Changing a minibinder against Frizzled-8-like

The target is a Frizzled-8-like protein.

Target sequence: AAASSSSSAKELSCQEITVPLCKGIGYNYTYMPNQFNHDTQDEAGLEVHQFWPLVEIQCSADLRFFLCSMYTPICLENYKKPLPPCRSVCERAKAGCAPLM

Starting binder sequence: MRRALLRFMKRMLEGFRAGRPTRSSFLDGAWFFAEMNEDDPELRDAVDLARELENLVEEVSPEEDIEPFLNDPRVRALAERLLRRVEEALAAQ

Here is the predicted structure of the unmutated complex.
């Protein structure tokens, strides 16, 4: 039966990031399923890439990092939790772009 | 962009129903949804619900290491109200 295909419950979840929006953000490995229950990075990518125009307009890597931390969460041997709260990150991003708007 | 934000919140609330998010992830998601839509008059009620949800979760689960919010009936009821509202908004798009 297919139920035994995951020989190690979490080892196969650490996979190299393939979602283009999330490459080069400071970590290279993620796991699936994510908190949104996407089974693959392709599924996560279809949804997170809808934010691409917002990321470009906001003038901030912090928004990109926040979105990626939700859709392609960092996979470390001993740590599988979301990164710090986005509120301070998003506030800095909005402040940094406000003069240009 | 409204649709992407509504879908984000829908996924978060569906995950909450299934017990998937941590306290910090759930709070960050609700805050993000409310902040990105705060100037949209058509979603003012949804933004208010998201901020109420944030406040209630902080009240029920004041510490990150304790997740009683996942089973709290008031949190669940408020999350269901917001989910219904988000689904209605998505259907109107």
């Amino acid at each position: 039966a297919a139920a035994s295909s995951s020989s190690s419950a979490k080892e196969l979840s650490c996979q190299e990031i393939t979602v283009p929006l999330c490459k080069g953000i400071g970590y290279n490995y993620t796991y699936m399923p994510n908190q949104f229950n996407h089974d693959t990075q392709d599924e996560a990518g279809l949804e997170v890439h809808q934010f691409w125009p917002l990321v470009e307009i906001q003038c901030s890597a912090d928004l990109r990092f926040f979105l990626c931390s939700m859709y392609t969460p960092i996979c470390l041997e001993n740590y599988k939790k979301p990164l710090p709260p986005c509120r301070s990150v998003c506030e800095r991003a909005k402040a940094g772009c406000a003069p240009l708007m | 962009m409204r649709r992407a934000l509504l879908r984000f919140m829908k996924r978060m609330l569906e995950g909450f129903r299934a017990g998937r998010p941590t306290r910090s992830s759930f709070l960050d998601g609700a805050w993000f949804f409310a902040e990105m839509n705060e100037d949209d008059p058509e979603l003012r009620d949804a933004v208010d619900l998201a901020r109420e949800l944030e406040n209630l979760v902080e009240e029920v689960s004041p510490e990150e290491d304790i997740e009683p919010f996942l089973n709290d009936p008031r949190v669940r009821a408020l999350a269901e109200r917001l989910l219904r509202r988000v689904e209605e908004a998505l259907a109107a798009q």

Every structure and outcome here is computed, not measured.

In the starting binder, M1 rests on target F51 and L54, R7 meets target E47 and Q50, and W31 covers target R87, C90 and E91. Could you check whether M1W/R7Y/W31E gives the target a stronger predicted partner?

Result: No, a weaker one. Binder W1 reaches target L54, C97 and M101, but Y7 loses the hydrogen bond to target Q50, and E31 contacts only target C86. No single change can be blamed, and the starting design remains the incumbent.

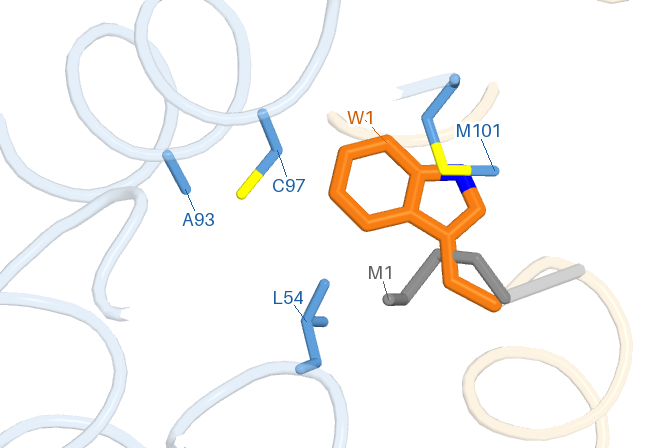
M1W near target L54, C97 and M101, with the old binder overlaid on the new pose (old side chain gray, new orange, target blue). Here and below, any dashes link polar atoms that lie close in one sampled model; a bond that most other predictions lack is treated as absent in the text.

Binder F8 lies against target F36 and Y71, F32 sits among target F51, L63, F66 and L67, and E35 pairs with target K94. With F8L/F32Y/E35K, is predicted binding tightened or loosened?

Result: Greatly loosened, by the look of it. No reliable pose emerges, though a hydroxyl in a nonpolar pocket and a lysine facing another lysine are plausible costs.

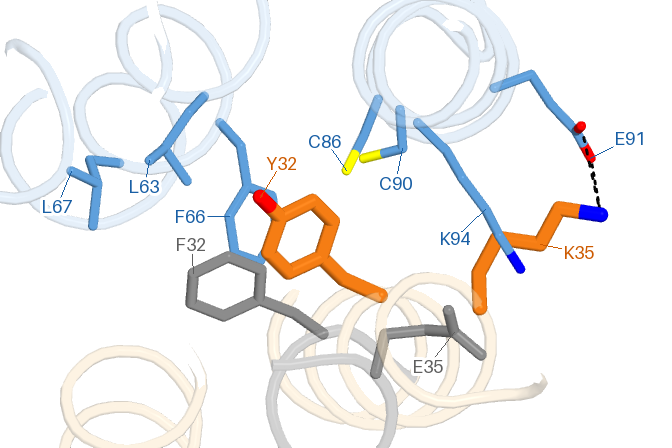
F32Y/E35K with target L63, F66, L67 and K94.

Binder R11 touches target F36 and forms a salt bridge with target E47, E35 pairs with target K94, and M36 meets target L54. Does R11H/E35Q/M36A weaken modelled binding?

Result: Yes, it does. H11 only grazes the target, while Q35 and A36 lose steady contact. New salt bridges from binder R7 and E58 to target E47 and R87, respectively, apparently fail to compensate.

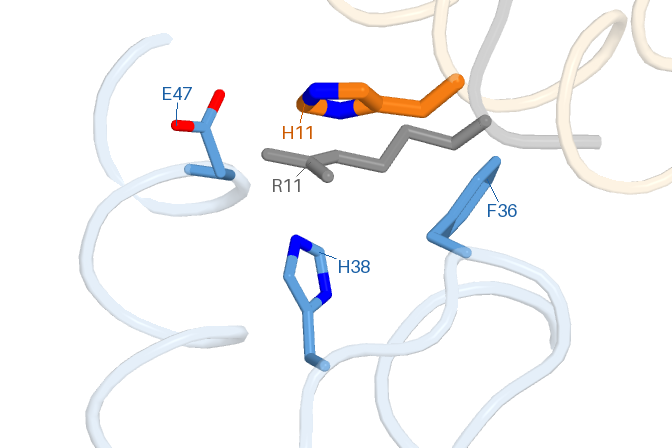
R11H beside target F36, H38 and E47.

On the binder's second helix, F32 fills the nonpolar pocket and E35 complements target K94. Is F32T/E35K expected to make a stronger partner than the incumbent?

Result: No, a much weaker one. The pose is uncertain, but threonine is probably too small and polar for the pocket, and lysine would repel target K94.

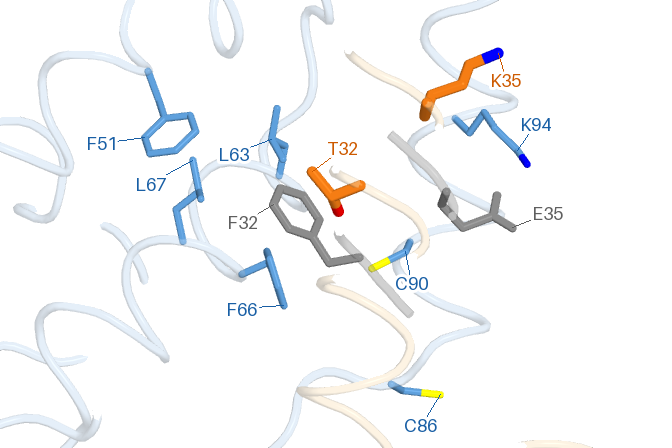
F32T/E35K with target F51, L63, F66 and K94.

Binder A4 nestles against target Q50 and F51, loop residue P21 brushes target Q35, and M36 touches target L54. Does A4M/P21N/M36H tighten or loosen predicted binding?

Result: It loosens it sharply. Methionine may crowd the space alanine occupies, but without a dependable pose the cause stays open.

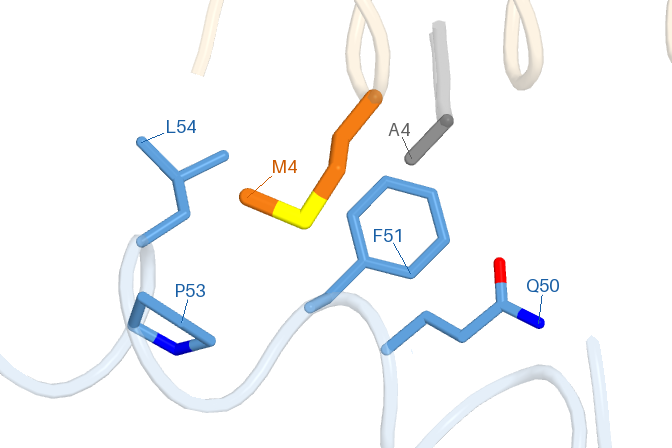
A4M near target Q50, F51 and L54.

On the binder's first helix, L5 contacts target F51, and M12 contacts target F36 and M70. Does L5F/M12L weaken predicted binding?

Result: No, it strengthens it, and this design becomes the incumbent. F5 spans target F51 and L54, while L12 retains target F36. Broader nonpolar coverage by the ring may help, although neither change is tested alone.

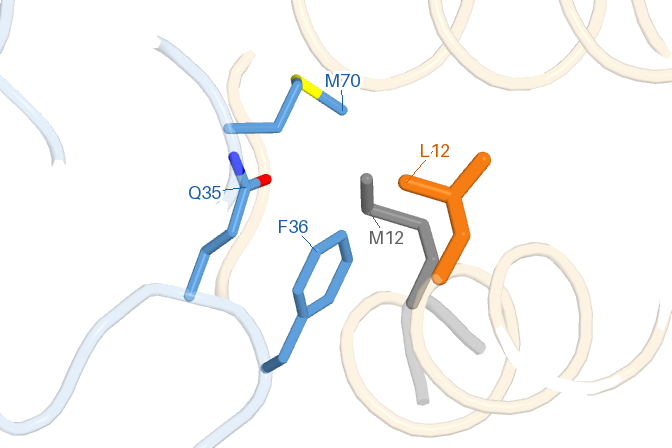
M12L beside target Q35, F36 and M70.

Binder G15 skims target Q35, R20 hydrogen-bonds to that residue's backbone and touches target N37, and F32 occupies the pocket. Would G15A/R20L/F32Y give the target a stronger predicted partner?

Result: No, a far weaker one. A15 still only skims, L20 loses the hydrogen bond, and Y32 trades target F51 and L67 for C90. The added hydroxyl may keep the ring from settling among nonpolar side chains.

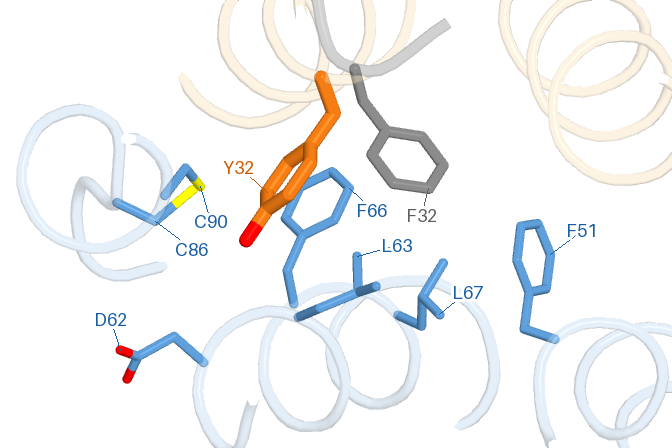
F32Y among target F51, L63, F66, L67 and C90.

In the incumbent, D28 touches target C86 and holds target R87 through a salt bridge and a backbone hydrogen bond. Binder W31 covers target R87, C90 and E91. With D28L/W31D, is modelled binding tightened or loosened?

Result: Much loosened, it seems. L28 leans on target P85 and R87 without those polar bonds, and D31 makes only glancing contact. Together, the changes appear to surrender interactions with little in return.

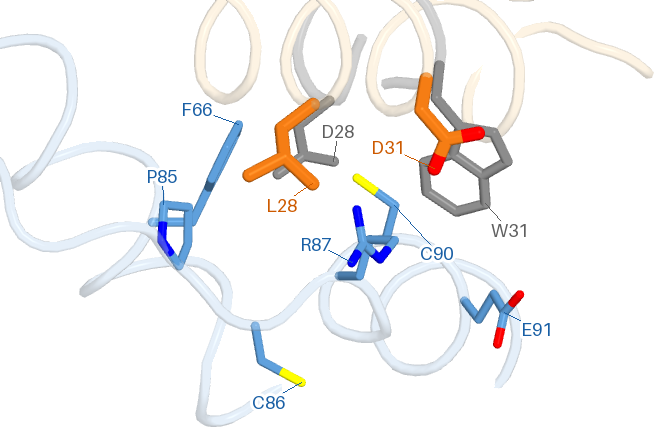
D28L/W31D near target P85, R87, C90 and E91.

Binder F5 covers target F51 and L54, while E35 pairs with target K94. Is F5H/E35R expected to weaken binding?

Result: Yes, it is. H5 keeps only target F51, and R35 puts a positive charge beside target K94. Reduced nonpolar contact and repulsion could both contribute.

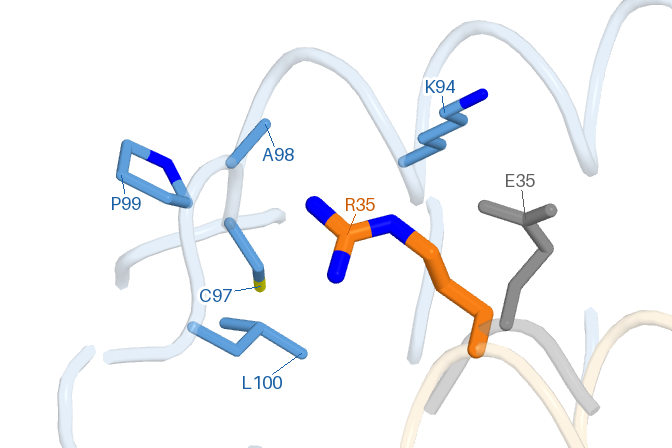
E35R near target K94, C97 and A98.

Binder L12 rests on target F36, and L27 lightly brushes target R87. Can you tell whether L12Q/L27I makes a stronger predicted partner than the incumbent?

Result: It makes a weaker one. I27 behaves much like leucine, but Q12 only skirts target Q35, F36 and M70. A polar amide probably suits this largely oily patch less well.

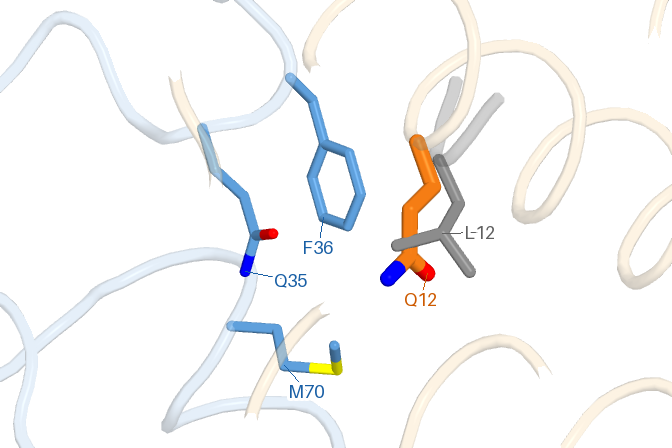
L12Q beside target Q35, F36 and M70.

Binder R3 grazes target Q50, S25 hydrogen-bonds to target Q35, and F32 sits in the pocket. With R3Y/S25T/F32M, is computed binding tighter or looser?

Result: Far looser. Y3 finds no lasting contact, T25 preserves the hydrogen bond, and M32 gains target C90 but loses target F51 and L67. A flexible chain seems a poor substitute for the flat ring, even when nonpolar.

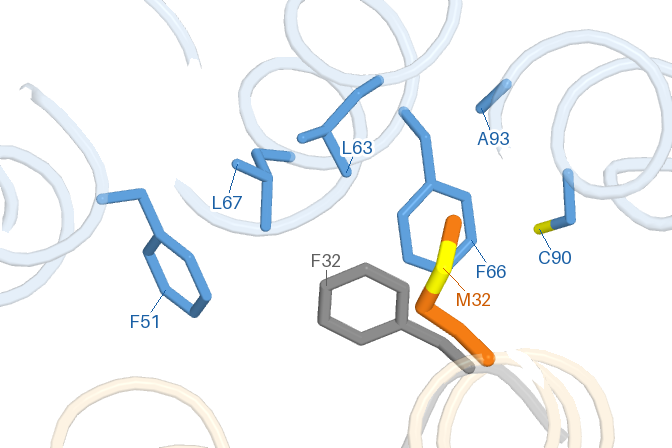
F32M among target F51, L63, F66, L67 and C90.

Binder R11 engages target F36 and E47, F32 fills the pocket, and E58, on the third helix, just reaches target R87. Does R11Y/F32K/E58D weaken predicted binding?

Result: Yes, severely. The binder cannot be placed with confidence. The cost of burying lysine's charge in a nonpolar pocket is one likely factor.

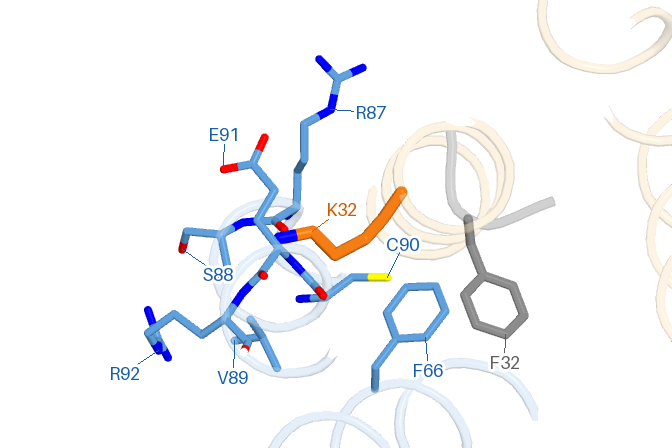
F32K, with the variant overlaid on the earlier design's pose, near target F66, R87, C90 and E91.

Binder F5 lies across target F51 and L54, and R11 touches target F36 while pairing with target E47. Does F5Y/R11E offer the target a stronger modelled partner?

Result: No, a roughly equivalent one, so the incumbent stays. Y5 keeps target F51. E11 sits near the like-charged target E47, yet retains target F36 and hydrogen-bonds to target H38. Binder R7 takes over the salt bridge, which may cushion the charge reversal.

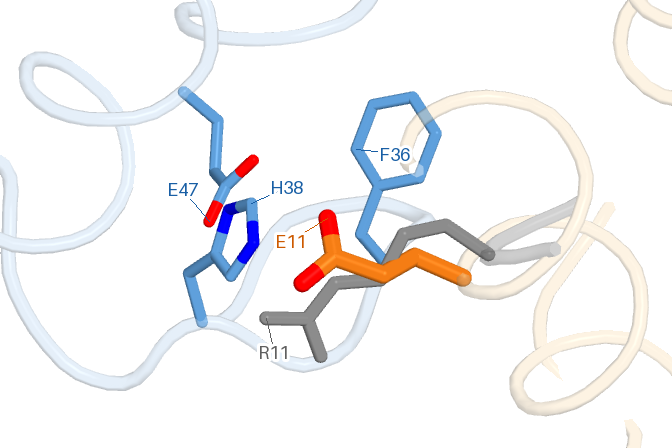
R11E beside target F36, H38 and E47.

Binder D28 pairs with target R87, W31 covers target R87, C90 and E91, and loop residue D39 has no regular partner. With D28N/W31D/D39R, is predicted binding tightened or loosened?

Result: Tightened, by the look of it, and all three changes enter the incumbent. N28 rests on target P85, D31 forms a salt bridge with target K94 despite nearby target E91, and R39 brushes target P99. Binder F5 also gains target M101. W31D forms no such bridge alongside D28L, so its value probably depends on the accompanying changes.

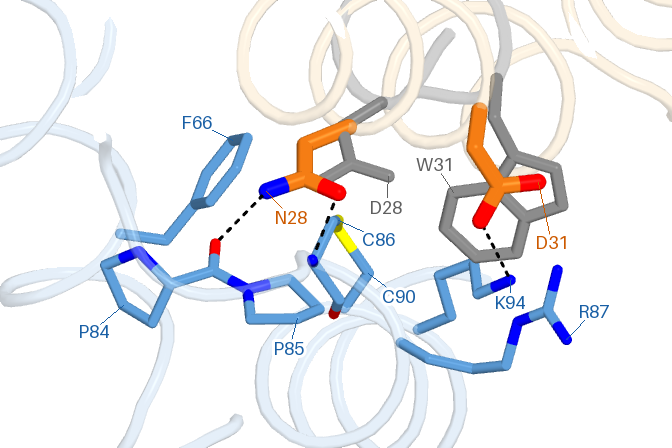
D28N/W31D near target P85, R87, C90 and K94.

Binder S24 skims target P84 and P85, while M36 now lies against target C97, A98 and M101. Does S24I/M36V weaken modelled binding?

Result: Yes, by a lot. Neither new side chain stays in touch with the target. Valine probably lacks methionine's reach, and both replacements branch close to the backbone, which helices tend to disfavor.

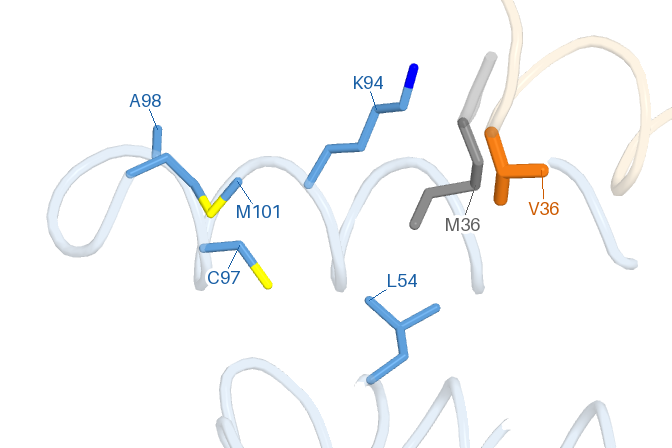
M36V near target C97, A98 and M101.

Binder R3 grazes target Q50, R7 touches target E47 and hydrogen-bonds to target Q50, and F32 holds the pocket. Could you check whether R3Q/R7F/F32M yields a stronger predicted partner?

Result: No, a much weaker one. Q3 and F7 merely brush target Q50, and M32 contacts target F66, C90 and K94. Leaving most of the pocket and losing the hydrogen bond probably both hurt.

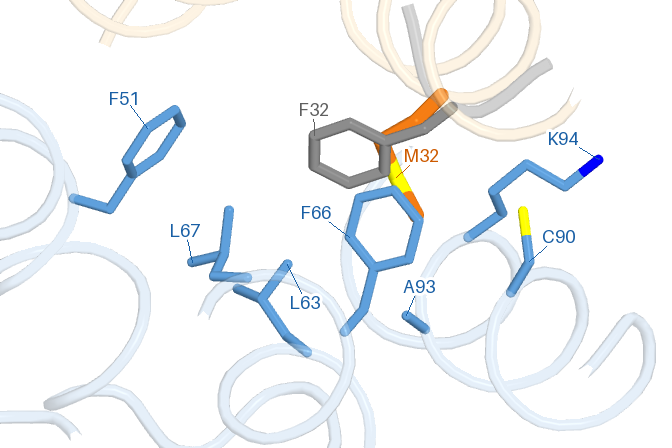
F32M among target F51, F66, C90 and K94.

Binder D31 pairs with target K94 close to target E91, and R39 lightly touches target P99. With D31Y/R39G, is computed binding tightened or loosened?

Result: Loosened, it appears. Y31 covers target R87, C90 and E91 and hydrogen-bonds to the last, while G39 has no stable contact. These gains may not repay the lost salt bridge and the lost hydrogen bond from binder S25 to target Q35.

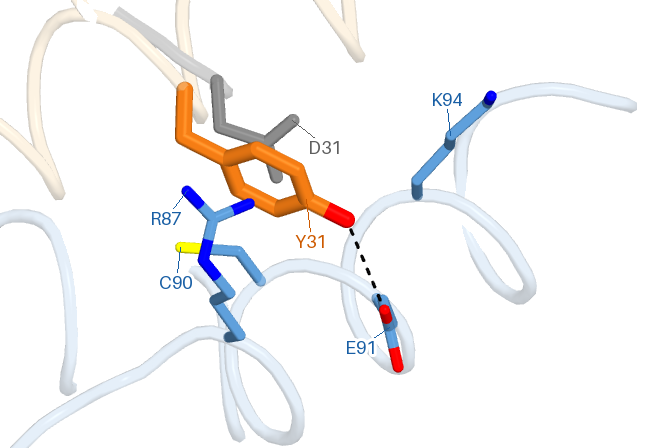
D31Y beside target R87, C90, E91 and K94.

The best design carries L5F/M12L/D28N/W31D/D39R and is predicted to bind far better than the starting one.

Final binder sequence: MRRAFLRFMKRLLEGFRAGRPTRSSFLNGADFFAEMNERDPELRDAVDLARELENLVEEVSPEEDIEPFLNDPRVRALAERLLRRVEEALAAQ

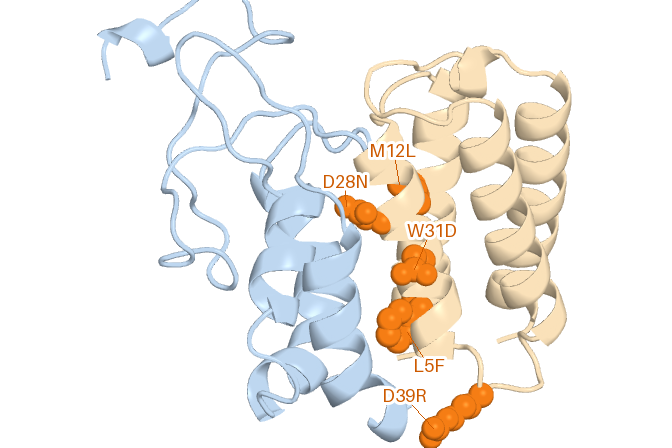
The final complex, with the target pale blue, the binder pale orange and the side chains that differ from the start as orange spheres.

The predictions favor a nonpolar core supplied by the binder's first two helices. Its clearest feature is F32 among target F51, L63, F66 and L67. Every design with tyrosine, threonine, methionine or lysine there fares far worse, although each carries other changes too. Around it, the favored arrangement has aromatic F8 against target F36, F66, M70 and Y71, small A4 and aromatic F5 at target F51, nonpolar L12 at target F36, and long M36 reaching target C97, A98 and M101.

At the rim, the predictions favor polar partners: binder R7 for target Q50, R20 and S25 for the target's Q35 to N37 loop, an arginine at binder position 11 or 7 pairing with target E47, and acidic D31 and E35 near target K94. Binder D31 is favored in company with N28 and R39, so these are best kept together. The predictions discourage positive charge at binder position 35, a polar side chain at 12, short ones at 36, and giving up the rim's hydrogen bonds for nonpolar bulk.